Side-chain swaps in a minibinder against a DUF3037 protein

The target is a DUF3037 domain-containing protein from Bacillaceae, or possibly one domain of it. Its binding site spans several helices and their neighbouring loops, with hydrophobic patches set among polar and charged residues.

Target sequence: MESRKECWYSVVRYSANELAGEVINVGVLLHTIGDKVNTKFLLLEEHSPKIKAISKSQVDLNIYKSFKDSLEYYLSKSVDNILGEVGEVVIGTPLVDDFLEKLFDHYKDKKLSLTRPTFSLSSDPDTLFSRLFETYIGEKYLLSDHKQVSVKKYLKELFEERKLLNKKVAHDFTLTPIKDLDNIKINIDFGYKNGVWNYMQTIPNLSGPAKNTEWFAKTKFMFDNLDKDAKVHLMYRSSDFTDEKEFFNVINYFSGLDSTRIFKFDLDDKFKVSELCNVIERDAHDIDELLIS

Starting binder, 76 residues: PTEFERDFQEVFRRVQRVEEMYENGDPLSDTLEEFAEFQEFFIQVIRKHPINKETIKDYREVLERFRRLNYLLFFQ

The predicted pose of the binder on its target:
């Protein structure tokens, strides 16, 4: 595909001090119309030197992260819904060339805002994206890691490659942990049974305190109510959280609730990942033989 | 009152304060700071107290109000 593609781009801006007029560029969005719809985005993490320089406290960092996470959540899910719906949020559809204009209108009066979209023709949108990011933000403000697939997507692809997904490893299923309250459910990301159930719950990016309050509450509910015989593995990548005391506080809190059945599992340890897959392949029951609701 | 009841009375007070600040048109930066402080306090309460059959109704109510505030502050 060497033809030029129609692209629209916006710069994401953050208003640190509206009264002093302190607004900084924090990210880029690129929406490409072609054979497939593509919305590419990259926003600075709250630990970036650029974000830290305008923040007076951890509260300021957390506020920035909340706006960033909300936008990124919408962008990552909007592709899954043709109408651009994410839960009850309807901003626009990525299938139409006004998608970024709709986002601009939605965010125009918020602390995190967009510039009005600019049109560009490009035969190589990835190169355009990198050039835009360097021009408007600067790659020096990226601390280390490029944005990676989520832990949940990584594990799904791993289990698919090993021919385990939906054979020995169940994916995205629910449990009803309180009898007589069938409408109260726990979502399990992955699970296998080898004598006892082994649930594998992926940890979202929890950098900073008080992030993903709903995830924290749901996870606490799970640990408070799951069968005492079941084992739960908290699946994470340590590289996602370098220098983040609060992440390890959260992980250590949950694993400390019951060290005999709640375990930490670092997916950056490739030897242990290979061993996990081998144990599941060898020892786990086939899903067809199990009751899963 | 039990320690749970005292803690949840404070959770309800804090979420109501954020709701009131939003409805009164208080400066957004002040409202966001209060929202962040509410979140941190709520996380501490979740850590401290079990979520089970007896307490689930209180947690669900706060989570529903948290979701609404998150929508109003970040998506509206």
């Amino acid at each position: 595909m060497e033809s030029r593609k129609e692209c629209w781009y916006s710069v994401v801006r953050y208003s640190a001090n509206e009264l002093a007029g302190e607004v900084i560029n924090v990210g880029v969005l690129l929406h490409t119309i072609g054979d497939k719809v593509n919305t590419k985005f990259l926003l600075l993490e709250e630990h970036s030197p650029k974000i830290k320089a305008i923040s007076k406290s951890q509260v300021d960092l957390n506020i920035y992260k909340s706006f960033k996470d909300s936008l990124e959540y919408y962008l990552s899910k909007s592709v899954d819904n043709i109408l651009g719906e994410v839960g009850e949020v309807v901003i626009g559809t990525p299938l139409v060339d006004d998608f970024l204009e709709k986002l601009f209108d939605h965010y125009k009066d918020k602390k995190l805002s967009l510039t009005r979209p600019t049109f560009s023709l490009s035969s190589d949108p990835d190169t355009l994206f990198s050039r835009l990011f360097e021009t408007y933000i600067g790659e020096k403000y990226l601390l280390s890691d490029h944005k990676q697939v989520s832990v949940k997507k990584y594990l799904k692809e791993l289990f698919e490659e090993r021919k385990l997904l939906n054979k020995k490893v169940a994916h995205d299923f629910t449990l009803t942990p309180i009898k007589d309250l069938d409408n109260i459910k726990i979502n399990i990301d992955f699970g296998y049974k080898n004598g006892v159930w082994n649930y594998m719950q992926t940890i979202p990016n929890l950098s900073g305190p008080a992030k993903n309050t709903e995830w924290f509450a749901k996870t606490k509910f799970m640990f408070d109510n799951l069968d005492k015989d079941a084992k739960v593995h908290l699946m994470y990548r340590s590289s996602d959280f370098t220098d983040e005391k609060e992440f390890f506080n959260v992980i250590n809190y949950f694993s400390g609730l019951d060290s005999t059945r709640i375990f930490k599992f670092d997916l950056d340890d490739k030897f242990k990942v290979s061993e996990l897959c081998n144990v599941i392949e060898r020892d786990a029951h086939d899903i067809d033989e199990l009751l899963i609701s | 009152p039990t320690e749970f009841e005292r803690d949840f009375q404070e959770v309800f007070r804090r979420v109501q304060r954020v709701e009131e600040m939003y409805e009164n048109g208080d400066p957004l930066s002040d409202t966001l700071e209060e929202f962040a402080e509410f979140q941190e306090f709520f996380i501490q309460v979740i850590r401290k107290h079990p979520i089970n059959k007896e307490t689930i109704k209180d947690y669900r109510e706060v989570l529903e109000r948290f979701r609404r505030l998150n929508y109003l502050l970040f998506f509206q």

Every structure and binding effect here is computed, and none has been measured. The binder meets the target through its second and third helices, the loop between them and its tail. Swaps are always in the binder, and each mutant is built on and compared with the incumbent, the best design so far.

1. With I to Q at position 51, R to K at 67 and N to Y at 70, the predicted interaction loses a great deal of strength. In the starting design, loop residue I51 rests against target A217, K220 and F221, while binder R67 forms a salt bridge with target E214 and binder N70 only grazes target S70. The mutant cannot be placed reliably, and no single swap can take the blame. The start remains the incumbent.

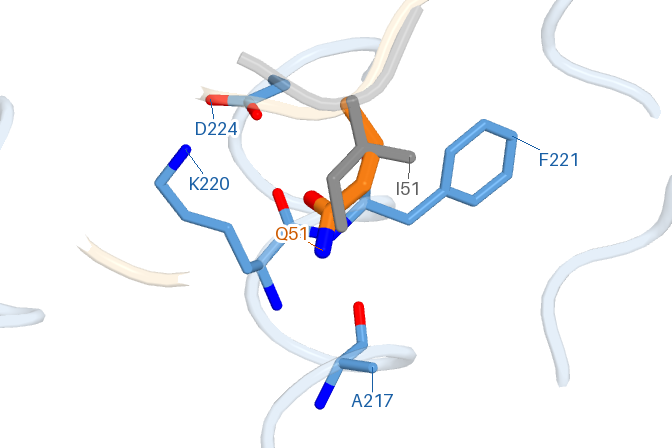
I to Q at position 51, overlaid on the incumbent's pose, with the old side chain gray, the new one orange and target A217, K220, F221 and D224 blue. The close-ups each come from a single predicted structure, whose polar contacts are dashed; the text counts only contacts that most of the models share.

2. For I to E at position 43, we'd expect weaker binding than the incumbent's. This helix 2 isoleucine lies against target A210, T213 and F216, and the mutant has no dependable pose. A carboxylate probably pays too much to shed water on this largely nonpolar patch. The swap is dropped.

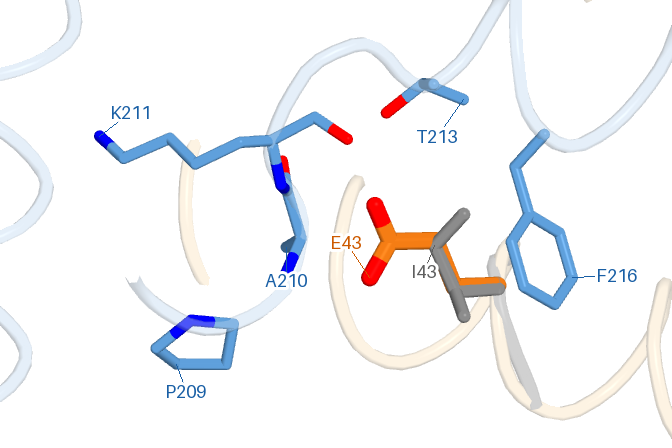
I to E at position 43, overlaid on the incumbent's pose near target A210, T213 and F216.

3. With I to V at position 51, predicted binding suffers badly. No trustworthy pose emerges, although valine keeps the branched, hydrophobic character and is just one carbon smaller. Perhaps isoleucine's fit against target A217, K220 and F221 also positions the loop for its backbone hydrogen bonds to target D224 and N225. Isoleucine stays.

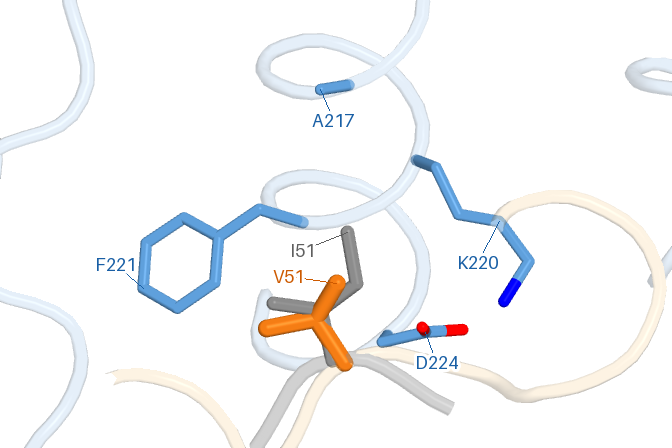
I to V at position 51, overlaid on the incumbent's pose near target A217, K220 and F221.

4. For E to D at position 40 plus I to K at 51, the computed binding outlook is strongly negative. Binder E40 hardly reaches target N62, whereas I51 sits snugly against the target. With no reliable pose, the charged lysine is only a suspect, though the valine result points to that position. Neither swap is kept.

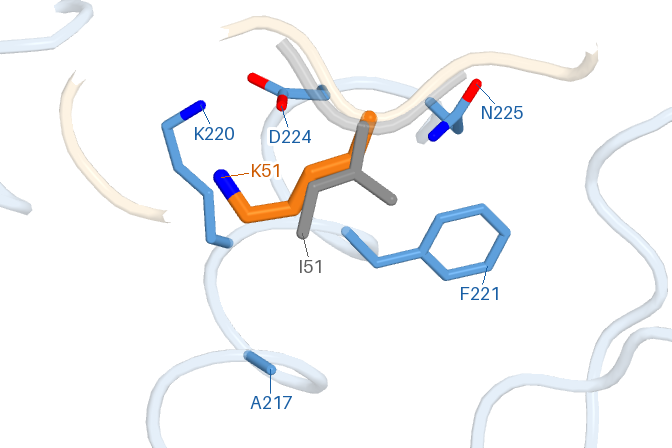
I to K at position 51, overlaid on the incumbent's pose near target F221, D224 and N225.

5. With I to F at position 43, F to W at 74 and F to Y at 75, the modelled interaction roughly keeps the incumbent's strength. Binder F43 retains only target F216. The old rings at 74 and 75 cover target S66, F67, S70 and Y74, while their replacements find no lasting partner. A new salt bridge from binder K53 to target D180 may offset the losses. The incumbent stands.

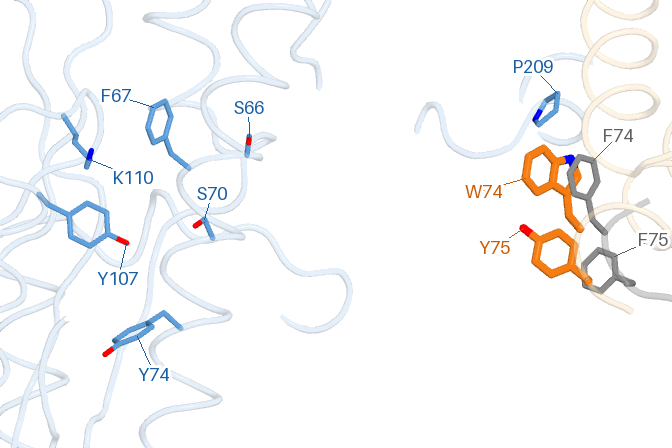
F to W at position 74 and F to Y at 75, near target S66, F67, S70 and Y74.

6. For A to F at position 36, we'd expect stronger binding. Alanine makes no consistent contact from this spot on helix 2, but the ring reaches target N62 and S66, plausibly filling unused space. The bridge from binder K53 to target D180 appears here too. This mutant becomes the incumbent.

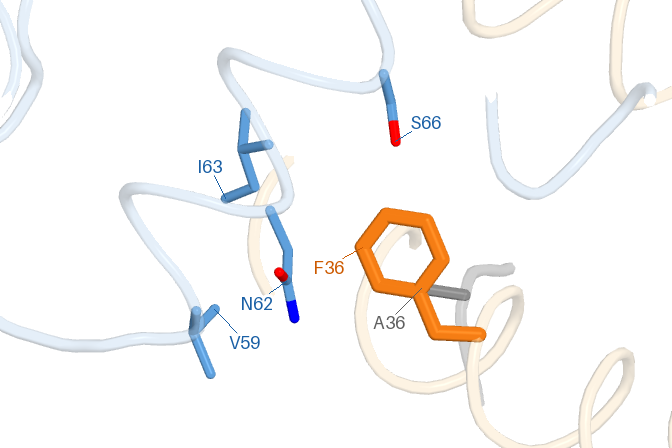
A to F at position 36, near target V59, N62, I63 and S66.

7. With F to P at position 66 and R to P at 67, predicted binding suffers heavily. In the incumbent, the phenylalanine leans on target A210 and T213 and the arginine pairs with target E214. The mutant has no credible pose and is discarded. Proline lacks a backbone amide hydrogen, so adjacent prolines probably disrupt helix 3 as well as removing those side chains.

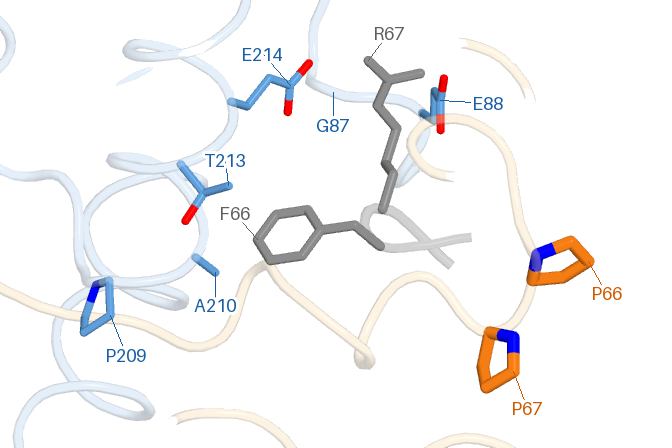
F to P at position 66 and R to P at 67, overlaid on the incumbent's pose near target A210, T213 and E214.

8. For F to S at position 42, the predicted outlook is sharply negative. The ring contacts target T213, and the serine mutant cannot be positioned with confidence. So modest a contact hardly explains so large a loss, and the ring may also brace the binder's own helices. Phenylalanine stays.

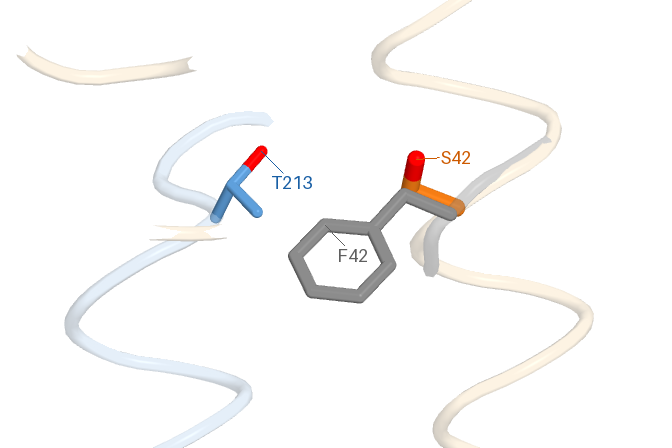
F to S at position 42, beside target T213.

9. With F to W at position 75, the predicted interaction holds about level. Tryptophan preserves the packing against target S70 and Y74 and the backbone hydrogen bond to target H106, but no longer nestles against I91 or H106. Elsewhere, binder F35 picks up target P209. The larger ring offers no evident advantage and is not carried forward.

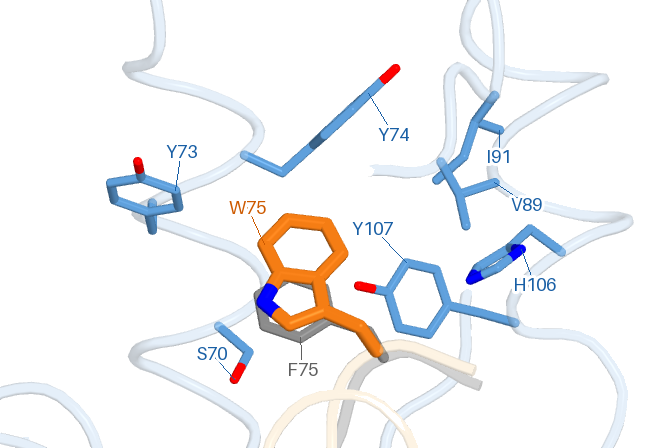
F to W at position 75, near target S70, Y74, I91 and H106.

10. For N to D at position 70, we'd expect far stronger binding. Asparagine simply lies against target A210, whereas aspartate also hydrogen-bonds to its backbone. That residue seems to sit at the start of a helix, where exposed amide groups would welcome a negative charge. Binder K53 also gains contact with target L181, and binder L63 with target T213. This is the new incumbent.

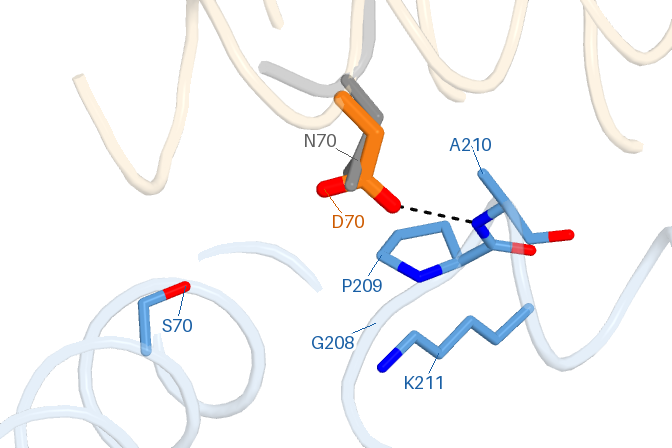
N to D at position 70, near target G208, P209, A210 and K211.

11. With R to A at position 47 and F to V at 74, modelled binding suffers. Alanine keeps arginine's contacts with target F216 and Y253, while valine loses the ring's hold on target S66, F67 and S70. That suggests position 74, but mutant 5 loses contacts there without a net penalty, so the cause is unsettled. Both swaps are dropped.

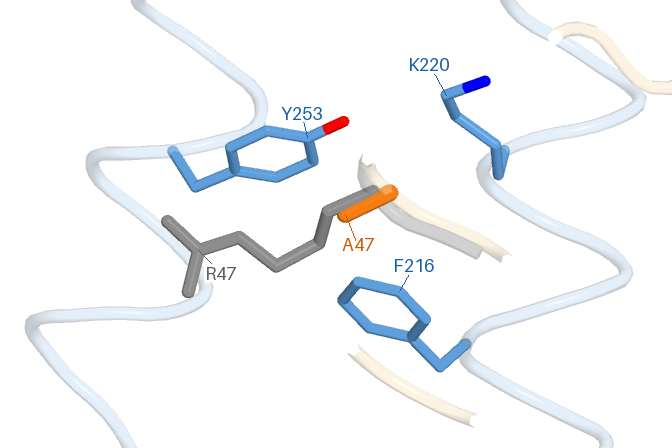
R to A at position 47, near target F216, K220 and Y253.

12. For S to D at position 29 with R to M at 47, the predicted outlook is positive. Serine has no regular partner, but aspartate forms a salt bridge with target K111. Methionine maintains the packing against target F216 and Y253 and the backbone hydrogen bond to the latter, so arginine's charge looks dispensable. Either swap could supply the gain, and both enter the incumbent.

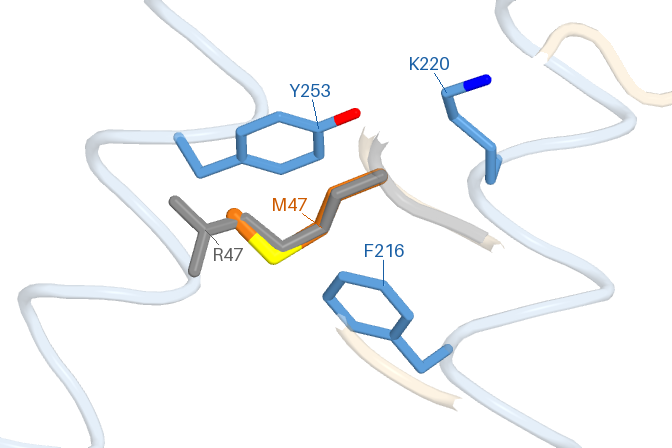
R to M at position 47, near target F216, K220 and Y253.

13. With Q to L at position 39, the computed interaction loses strength. Glutamine hydrogen-bonds to target T213 and the backbone of target P209, while leucine merely rests on T213. In this setting, the new packing apparently fails to repay the lost bonds. The incumbent is unchanged.

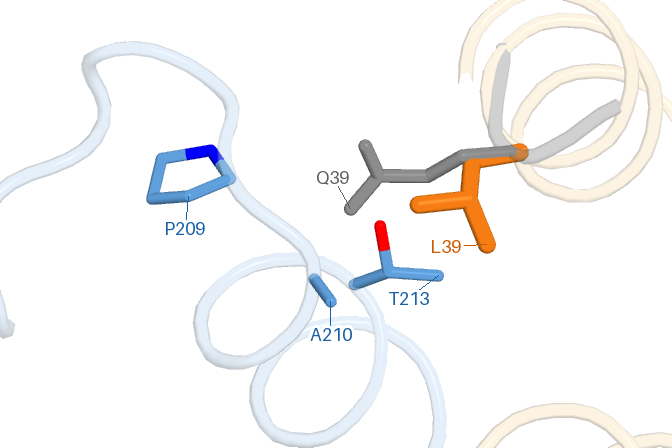
Q to L at position 39, near target P209, A210 and T213.

14. For D to N at position 70, we'd expect weaker binding. The neutral amide gives up both the hydrogen bond to the target A210 backbone and the packing against target P209 and A210. Since the side chains are nearly the same size, charge probably makes the difference. Aspartate stays.

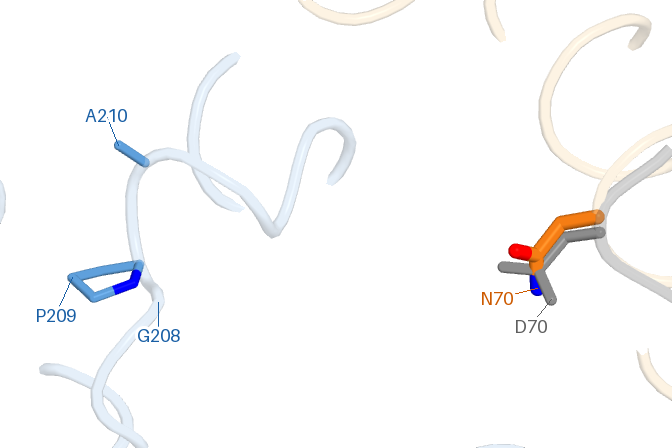
D to N at position 70, near target G208, P209 and A210.

15. With D to N at position 70, Y to H at 71 and Q to N at 76, predicted binding suffers. Position 70 again lets go of target A210. Histidine still touches target V86 and V89 but lacks tyrosine's hydrogen bond to the target G87 backbone, and the tail keeps its backbone bond to target K110. The swap at 70 could account for the decline alone. None is kept.

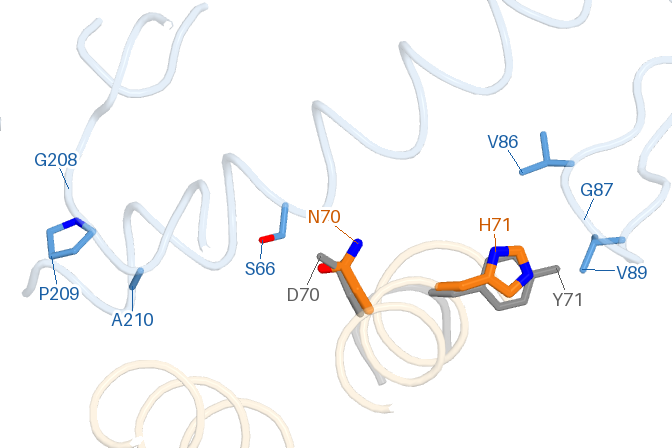
D to N at position 70 and Y to H at 71, near target V86, G87, V89 and A210.

16. For F to I at position 66, the modelled outlook is about neutral. The ring spans target P209, A210 and T213, whereas isoleucine reaches only A210. Contacts shift elsewhere, with binder E33 meeting target V59. A smaller hydrophobic residue seems adequate here, but the incumbent keeps its place.

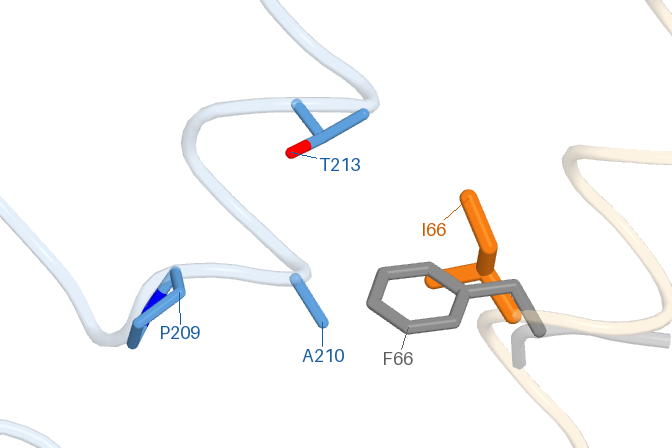
F to I at position 66, near target P209, A210 and T213.

17. With L to A at position 32, Q to L at 39 and R to L at 60, the predicted interaction gains strength. Position 32 still touches target I63, and position 60 still only brushes target I184. Leucine 39 trades glutamine's hydrogen bonds for packing across target P209, A210 and T213, a wider footprint than in mutant 13. Since it is unfavorable alone, its companions may let helix 2 settle differently or bring a benefit of their own. All three are kept.

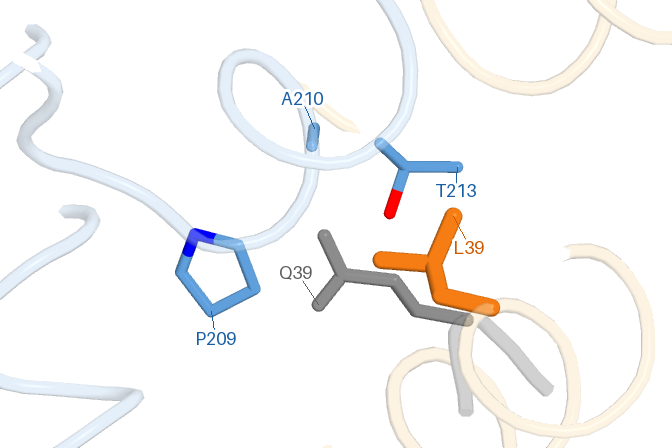
Q to L at position 39, beside target P209, A210 and T213.

Mutant 17 is the best of the series and is predicted to bind far better than the start. It differs by carrying D29, A32, F36, L39, M47, L60 and D70.

Final sequence: PTEFERDFQEVFRRVQRVEEMYENGDPLDDTAEEFFEFLEFFIQVIMKHPINKETIKDYLEVLERFRRLDYLLFFQ

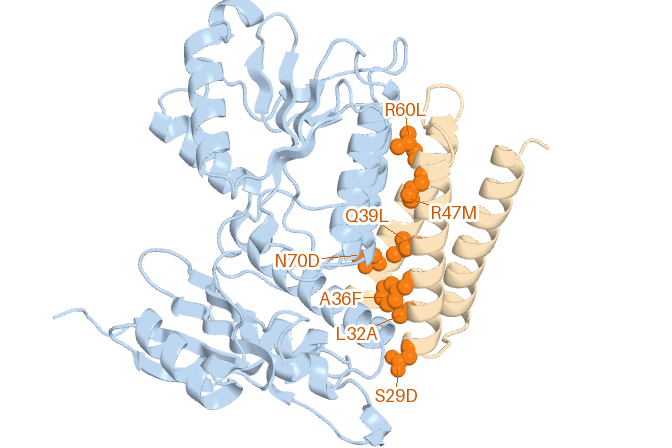
The final complex, with the target pale blue, the binder pale orange and side chains that differ from the start as orange spheres.

Against this target, the predictions favor broad hydrophobic packing with a few well-placed charges. The clearest preferences on the binder are isoleucine at 51 against target K220 and F221, phenylalanine at 36 and 42, a nonpolar residue at 43 against target F216, and aspartate at 70 beside target A210. The last sits close to the like charge of target D69 in the final model, where its hydrogen bond to the target backbone is no longer seen.

Support is less direct for aspartate at 29 facing target K111, methionine at 47 and an aromatic ring at 74, since those positions change only alongside others. Position 66 tolerates isoleucine and position 75 tryptophan, while leucine at 39 is favored only together with the swaps at 32 and 60. The predictions argue against shortening I51 or making it polar, putting serine at 42 or an acid at 43, neutralizing D70, and placing prolines in the binder's third helix.